Scientist: A tryptophan in a loop stands out at this site on the target, a DUF3499 family protein from Actinomycetota, or possibly one domain of it.

The target is: MAPNCYRCGKTASAWMAIDYQNRRVWLWDINITAPHEVLSALCRHHADHLAPPIKWTLFDRRNVTEMFQSDKESGAA

The starting binder, a nanobody, is: QVQLQESGGGLVQPGGSLRLSCSASGSNVSILELGWYRQALGKQRELVANIASNGRTNYIDSVKGRFTISRDNAKNMVYLQMNSLKPEDTAVYFCNALVIDLDGDLRVEEYWGQGTQVTVSS

A model of the two together, with the target as the first chain:
Amino acid sequence: MAPNCYRCGKTASAWMAIDYQNRRVWLWDINITAPHEVLSALCRHHADHLAPPIKWTLFDRRNVTEMFQSDKESGAA
Amino acid sequence: QVQLQESGGGLVQPGGSLRLSCSASGSNVSILELGWYRQALGKQRELVANIASNGRTNYIDSVKGRFTISRDNAKNMVYLQMNSLKPEDTAVYFCNALVIDLDGDLRVEEYWGQGTQVTVSS
Repeated sequence: MAPNCYRCGKTASAWMAIDYQNRRVWLWDINITAPHEVLSALCRHHADHLAPPIKWTLFDRRNVTEMFQSDKESGAA
Repeated sequence: QVQLQESGGGLVQPGGSLRLSCSASGSNVSILELGWYRQALGKQRELVANIASNGRTNYIDSVKGRFTISRDNAKNMVYLQMNSLKPEDTAVYFCNALVIDLDGDLRVEEYWGQGTQVTVSS
């Protein structure tokens, strides 16, 4: 079910979203419905090492977003 | 590293049109987002429009229906077609790119062009 990492093609574990207007980069667990229209999939390695641009903010919501999920499948790897 | 080069600015009468172009050149990068900002004299730089690699666009309300952003991924070009220009559109327009460095760990980097002047004057 998981897509492939944008950078390396391995199985993704996270979604990266760019909020260009507000200059924010978001990370979400792959198994949630992220509240963004454009998403890029990242494996754990690349999500863990993701750095935002200077003066941008990185919001890493992996492992904290389960309370915001509606009825998506949980427990996927 | 990425270099951005704008062209297409100039002087135009109200109601006229201009097409801005921006070329992005560099090695070992992938371009996530391209956009245009503008800065009028004495004002803060503001986003005008942006376009993601999948073609999704966003515009500020004051330009919707008049401006169209597009990109040519094969040429690493972004364009801003500006129609029905108003004096309020007078500004320096800056090309902006978000890129991912393909060498090593994933870094998202932001680059700016030098700007091109657009003047809408009767």

Colleague: All structures and outcomes here are model predictions, untested by experiment. Numbering runs sequentially along each chain, without an antibody scheme. Every swap is in the binder, and each design is compared with the reference, the best so far.

Scientist: Would leucine 32 to phenylalanine with glycine 35 to threonine make a stronger or weaker candidate?

Colleague: Far weaker, by prediction. Neither CDR1 position has a steady target contact beforehand, and the new design cannot be placed reliably, so contacts offer no explanation.

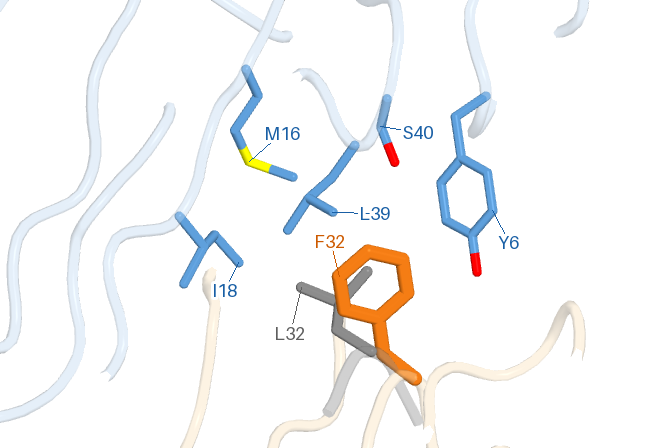
Leucine 32 to phenylalanine, with the old side chain gray, the new orange, and target residues including Tyr6, Met16 and Leu39 blue. Here and below, any dashes link polar atoms that lie close in one sampled model; the discussion ignores those that don't recur across predictions.

Scientist: Can I order leucine 98 to phenylalanine with glutamate 110 to lysine without losing binding?

Colleague: No, predicted binding drops. These CDR3 swaps add bulk and reverse a charge, but with no settled contacts before and an uncertain pose after, neither can be singled out.

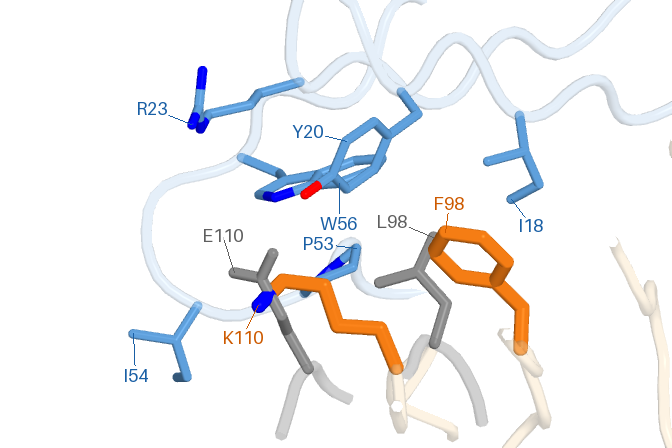
Leucine 98 to phenylalanine and glutamate 110 to lysine, with target Tyr20, Arg23 and Trp56.

Scientist: Glycine 104 to alanine with leucine 106 to phenylalanine: good idea or bad?

Colleague: Bad; computed binding falls sharply. Losing glycine might restrict how CDR3 bends, though neither original residue holds the target steadily and no dependable pose emerges.

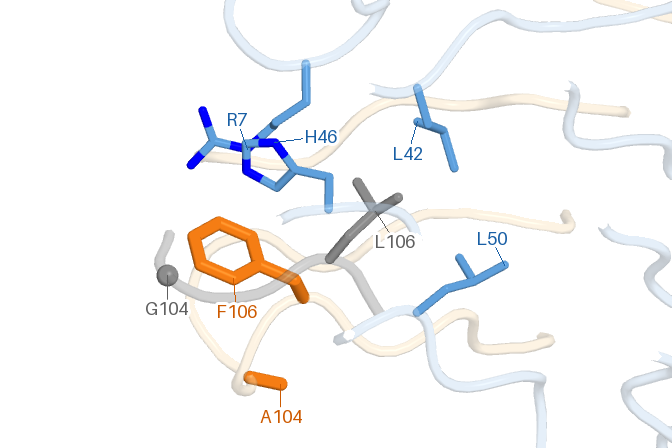
Glycine 104 to alanine and leucine 106 to phenylalanine, overlaid on the earlier pose, with target Leu42, His46 and Leu50.

Scientist: Is asparagine 96 to serine with valine 108 to proline bad news?

Colleague: Yes, binding is expected to weaken. Proline removes a backbone hydrogen-bond donor from CDR3, but the binding geometry is too uncertain to say whether that matters.

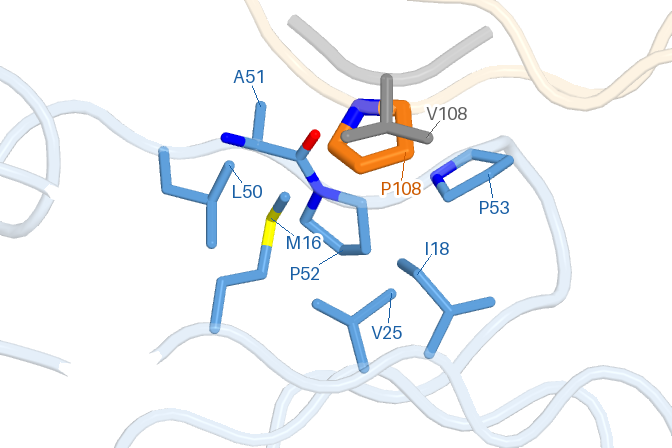
Valine 108 to proline, overlaid on the earlier pose, with target Leu50, Ala51 and Pro53.

Scientist: Does asparagine 54 to histidine with valine 108 to alanine bind more tightly than the reference?

Colleague: No, far less tightly, as modelled. These CDR2 and CDR3 positions start without stable partners, and the new placement is unreliable, leaving the cause open.

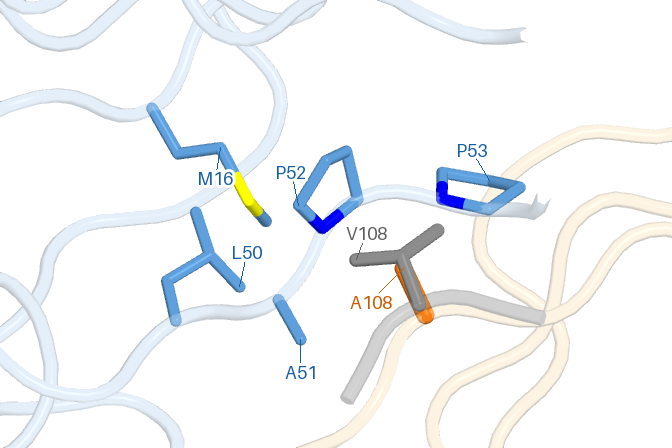
Valine 108 to alanine, with target Met16, Leu50 and Pro53.

Scientist: Would valine 108 to alanine with glutamate 110 to arginine be stronger or weaker?

Colleague: Much weaker, the prediction suggests, again without a trustworthy pose. Both designs with binder Ala108 fare badly, but each has a second swap.

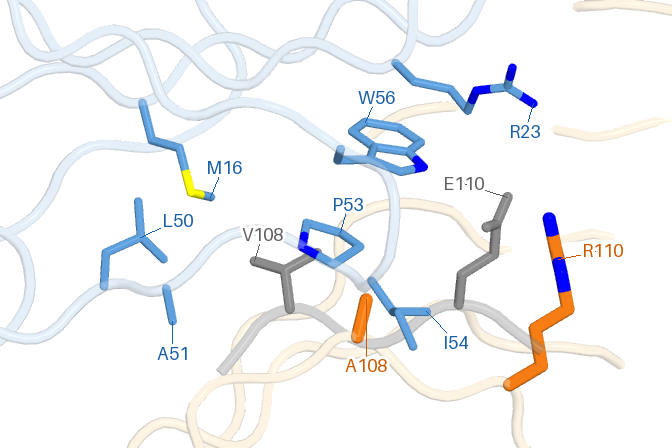
Valine 108 to alanine and glutamate 110 to arginine, with target Arg23, Leu50 and Trp56.

Scientist: Can I safely order serine 30 to valine with alanine 52 to isoleucine?

Colleague: No, expect binding to drop. The swaps add hydrophobic bulk at CDR1 and CDR2 positions with no consistent contact, and no convincing arrangement results.

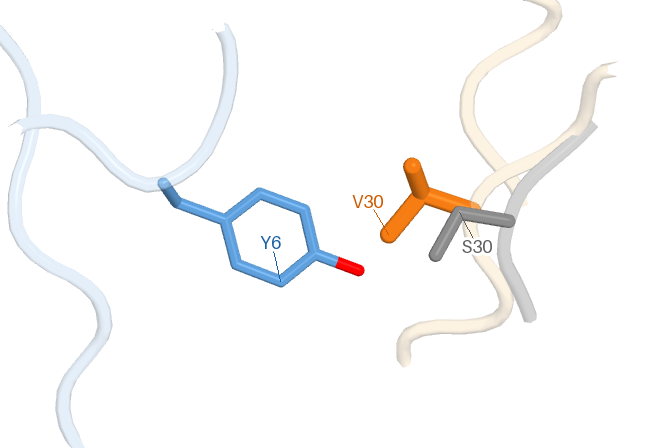
Serine 30 to valine, overlaid on the earlier pose, with target Tyr6.

Scientist: Leucine 34 to aspartate with aspartate 103 to serine: good or bad for binding?

Colleague: Bad, with a large predicted loss. The CDR1 leucine may face inward, where a charge could unsettle the fold. That is conjecture, as neither position has reliable contacts before or after.

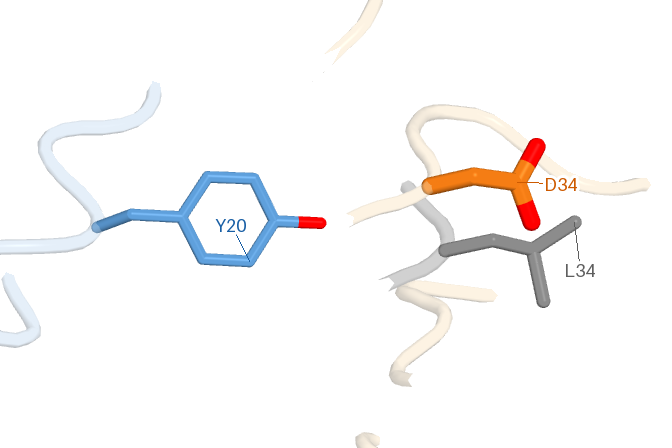
Leucine 34 to aspartate, with target Tyr20.

Scientist: Is valine 108 to proline with glutamate 110 to aspartate bad news?

Colleague: Yes, very bad for modelled binding. Aspartate keeps the charge with less reach, but the pose is unresolved and explains nothing. The starting binder remains the reference.

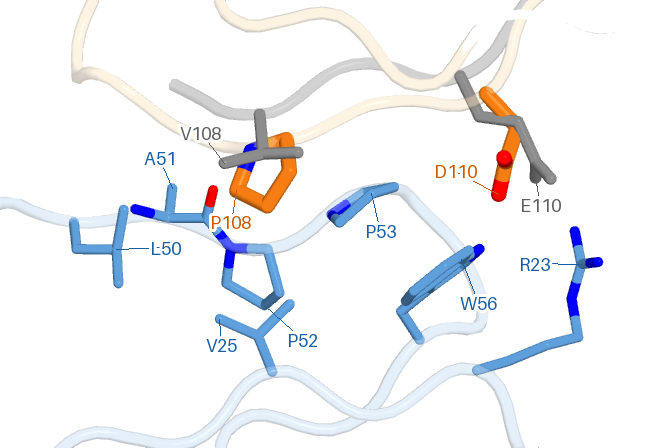
Valine 108 to proline and glutamate 110 to aspartate, overlaid on the earlier pose, with target Arg23, Ala51 and Trp56.

Scientist: Does asparagine 58 to alanine with leucine 106 to valine bind more tightly?

Colleague: No, about as tightly, by prediction. The pose shifts, and binder Val106 rests against target Val38, whereas the leucine has no regular partner. Position 58 in CDR2 stays unengaged. Neither swap is kept.

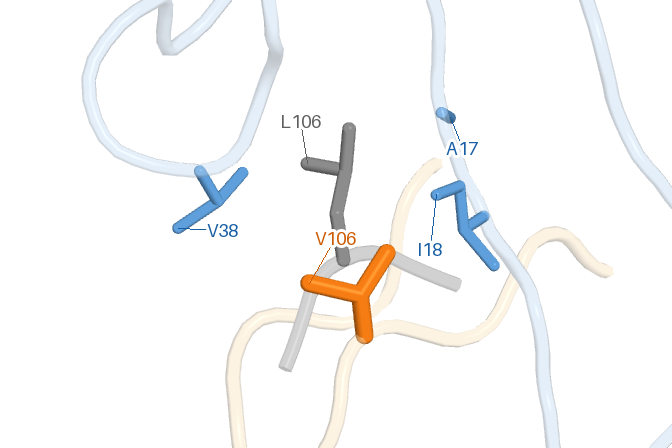
Leucine 106 to valine, with the old binder overlaid on the new pose, and target Ile18 and Val38.

Scientist: Would alanine 97 to lysine with aspartate 105 to asparagine be stronger or weaker?

Colleague: Stronger, the model suggests. Neither CDR3 position has a steady contact beforehand, and Lys97 still has none, but Asn105 now lies against target His49. As the pose shifts, binder Ser30 meets target Tyr6 and binder Leu98 meets target Ile18. The more positive loop may settle differently, though either swap could be responsible. Both enter the reference.

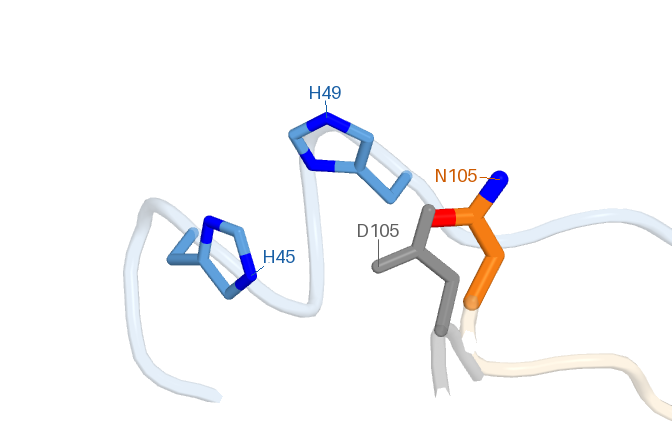
Aspartate 105 to asparagine, with target His45 and His49.

Scientist: Can I order leucine 102 to phenylalanine with valine 108 to isoleucine without losing binding?

Colleague: Yes, binding is predicted to improve. In CDR3, Leu102 touches target Arg7, while phenylalanine also reaches target Tyr6 and His46. Binder Ile108 keeps valine's backbone hydrogen bond with target Ala51 and its contact with Pro53, and adds Val25 and Leu50. The larger hydrophobic side chains probably fill the surface better, although binder Ile100 loses its packing against target Tyr6, and binder Asn105 leaves target His49. Both swaps carry forward.

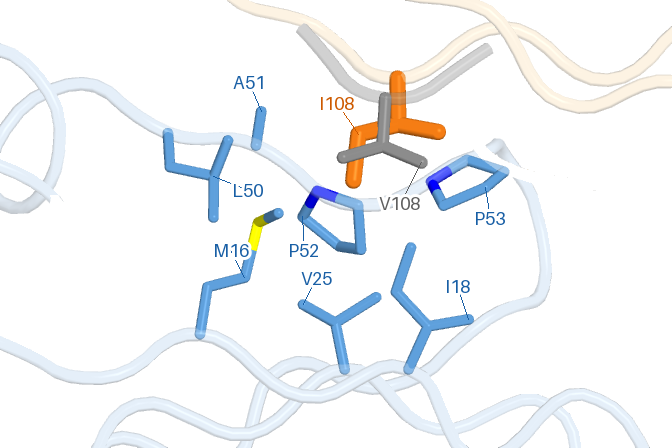
Valine 108 to isoleucine, with target Val25, Leu50, Ala51 and Pro53.

Scientist: Leucine 98 to asparagine with arginine 107 to lysine: good idea or bad?

Colleague: Bad; predicted binding drops steeply. In the reference, binder Leu98 sits against target Tyr20 and Trp56, while binder Arg107 touches target Ala51 and hydrogen-bonds to the Pro52 backbone. Neither replacement holds a contact, and the binder sits differently. Polar asparagine may suit that aromatic patch poorly, and lysine lacks arginine's forked hydrogen-bonding group, but the effects cannot be separated.

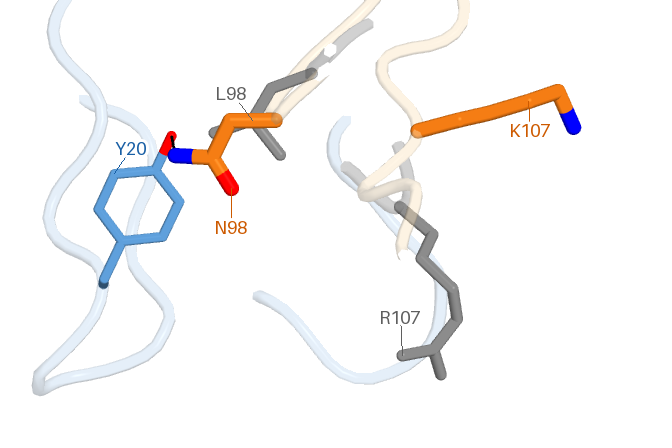
Leucine 98 to asparagine and arginine 107 to lysine, with the old binder overlaid on the new pose, and target Tyr20.

Scientist: Is serine 30 to aspartate with isoleucine 100 to tryptophan bad news?

Colleague: No, it is good news for predicted binding. Binder Ser30 only grazes target Tyr6, whereas aspartate presses against it and forms a hydrogen bond. Binder Ile100 just brushes target Leu50, whereas tryptophan spans Tyr6, Met16, Ser40, Leu42 and Leu50. Its broad ring plausibly suits this largely hydrophobic patch. Binder Glu33 and Ala52 also gain target Leu39, and binder Arg56 trades a hydrogen bond to the target's His36 backbone for contact with Glu37. Both swaps join the reference.

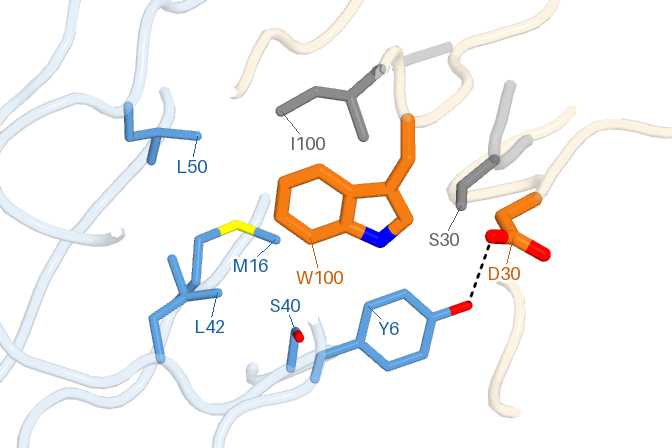
Serine 30 to aspartate and isoleucine 100 to tryptophan, with target Tyr6, Met16, Leu42 and Leu50.

Scientist: Does aspartate 30 to leucine with leucine 106 to phenylalanine bind more tightly?

Colleague: No, less tightly, as computed. Binder Leu30 touches target Tyr6 and Arg7 but cannot make aspartate's hydrogen bond. Binder Phe106 keeps target His46 and the backbone bond with Ala51, yet exchanges Leu42 and Leu50 for the more polar Arg7, His45 and His49. Binder Leu32, Glu33 and Ala52 also lose target Leu39. Gains elsewhere, including a hydrogen bond from binder Arg107 to the target's Pro52 backbone, apparently do not compensate.

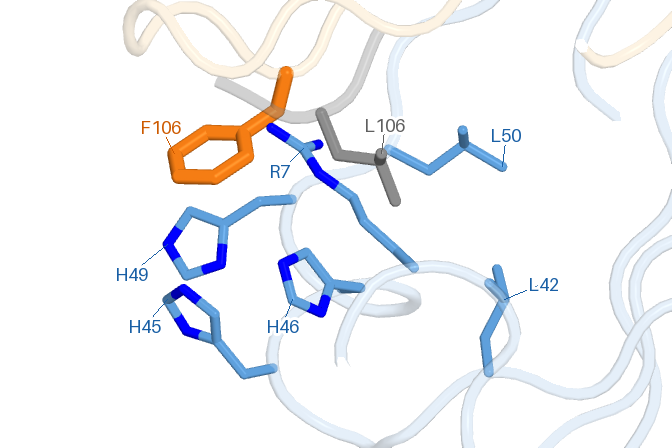
Leucine 106 to phenylalanine, with target Leu42, His45, His46, His49 and Leu50.

Scientist: Would leucine 32 to phenylalanine with leucine 106 to alanine be stronger or weaker?

Colleague: Far weaker, by prediction. Binder Ala106 retains the backbone bond with target Ala51 and touches His49, but loses Leu42, His46 and Leu50, presumably because it is too short. Binder Phe32 keeps target Met16 and trades Leu39 for Tyr6. Binder Ala52 and Asn54 also leave target Leu39, and framework Leu47 leaves target Gln21. Either swap could contribute.

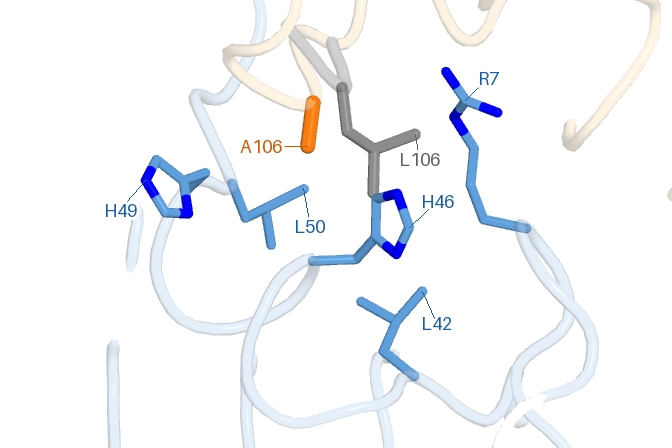
Leucine 106 to alanine, with target Leu42, His46, His49 and Leu50.

Scientist: Which design is best overall?

Colleague: The one carrying Asp30, Lys97, Trp100, Phe102, Asn105 and Ile108. It is predicted to bind far better than the start, with a confidently modelled interface.

Its sequence is: QVQLQESGGGLVQPGGSLRLSCSASGSNVDILELGWYRQALGKQRELVANIASNGRTNYIDSVKGRFTISRDNAKNMVYLQMNSLKPEDTAVYFCNKLVWDFDGNLRIEEYWGQGTQVTVSS

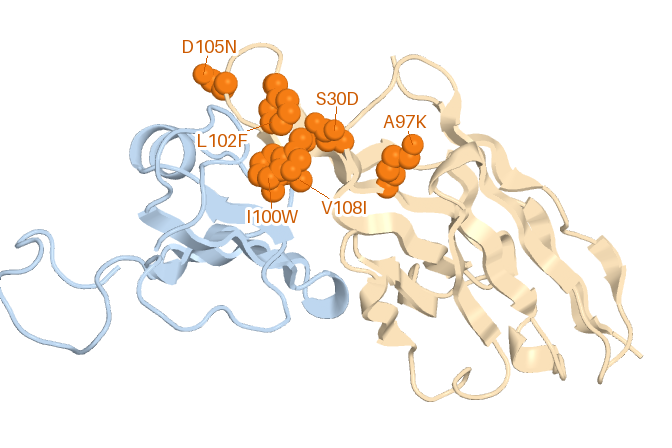
The whole final complex, target pale blue and binder pale orange, with side chains that differ from the start as orange spheres.

Scientist: What does this target want from a binder?

Colleague: The predictions favor a hydrophobic CDR3 face. That means a broad aromatic at 100 over target Tyr6, Met16, Leu42 and Leu50, and another at 102 beside target Tyr6 and Arg7. It also means leucine at 98 against target Ile18, Tyr20 and Trp56, and branched aliphatic residues at 106 and 108, which meet target Leu50 while their backbones pair with Ala51.

Polar partners surround that face. Binder Asp30 hydrogen-bonds to target Tyr6, binder Asn96 to target Tyr20, and framework Tyr37 to target Arg23. Binder Glu110 forms a salt bridge with target Arg23 and a hydrogen bond to Trp56. The favored design also keeps target Leu39 covered with CDR1 and CDR2, including Leu32.

The predictions discourage phenylalanine at binder position 32, alanine or phenylalanine at 106, alanine or proline at 108, and the replacements tried for Asp30, Leu98 and Glu110. Every swap comes paired with another, so each preference remains an inference.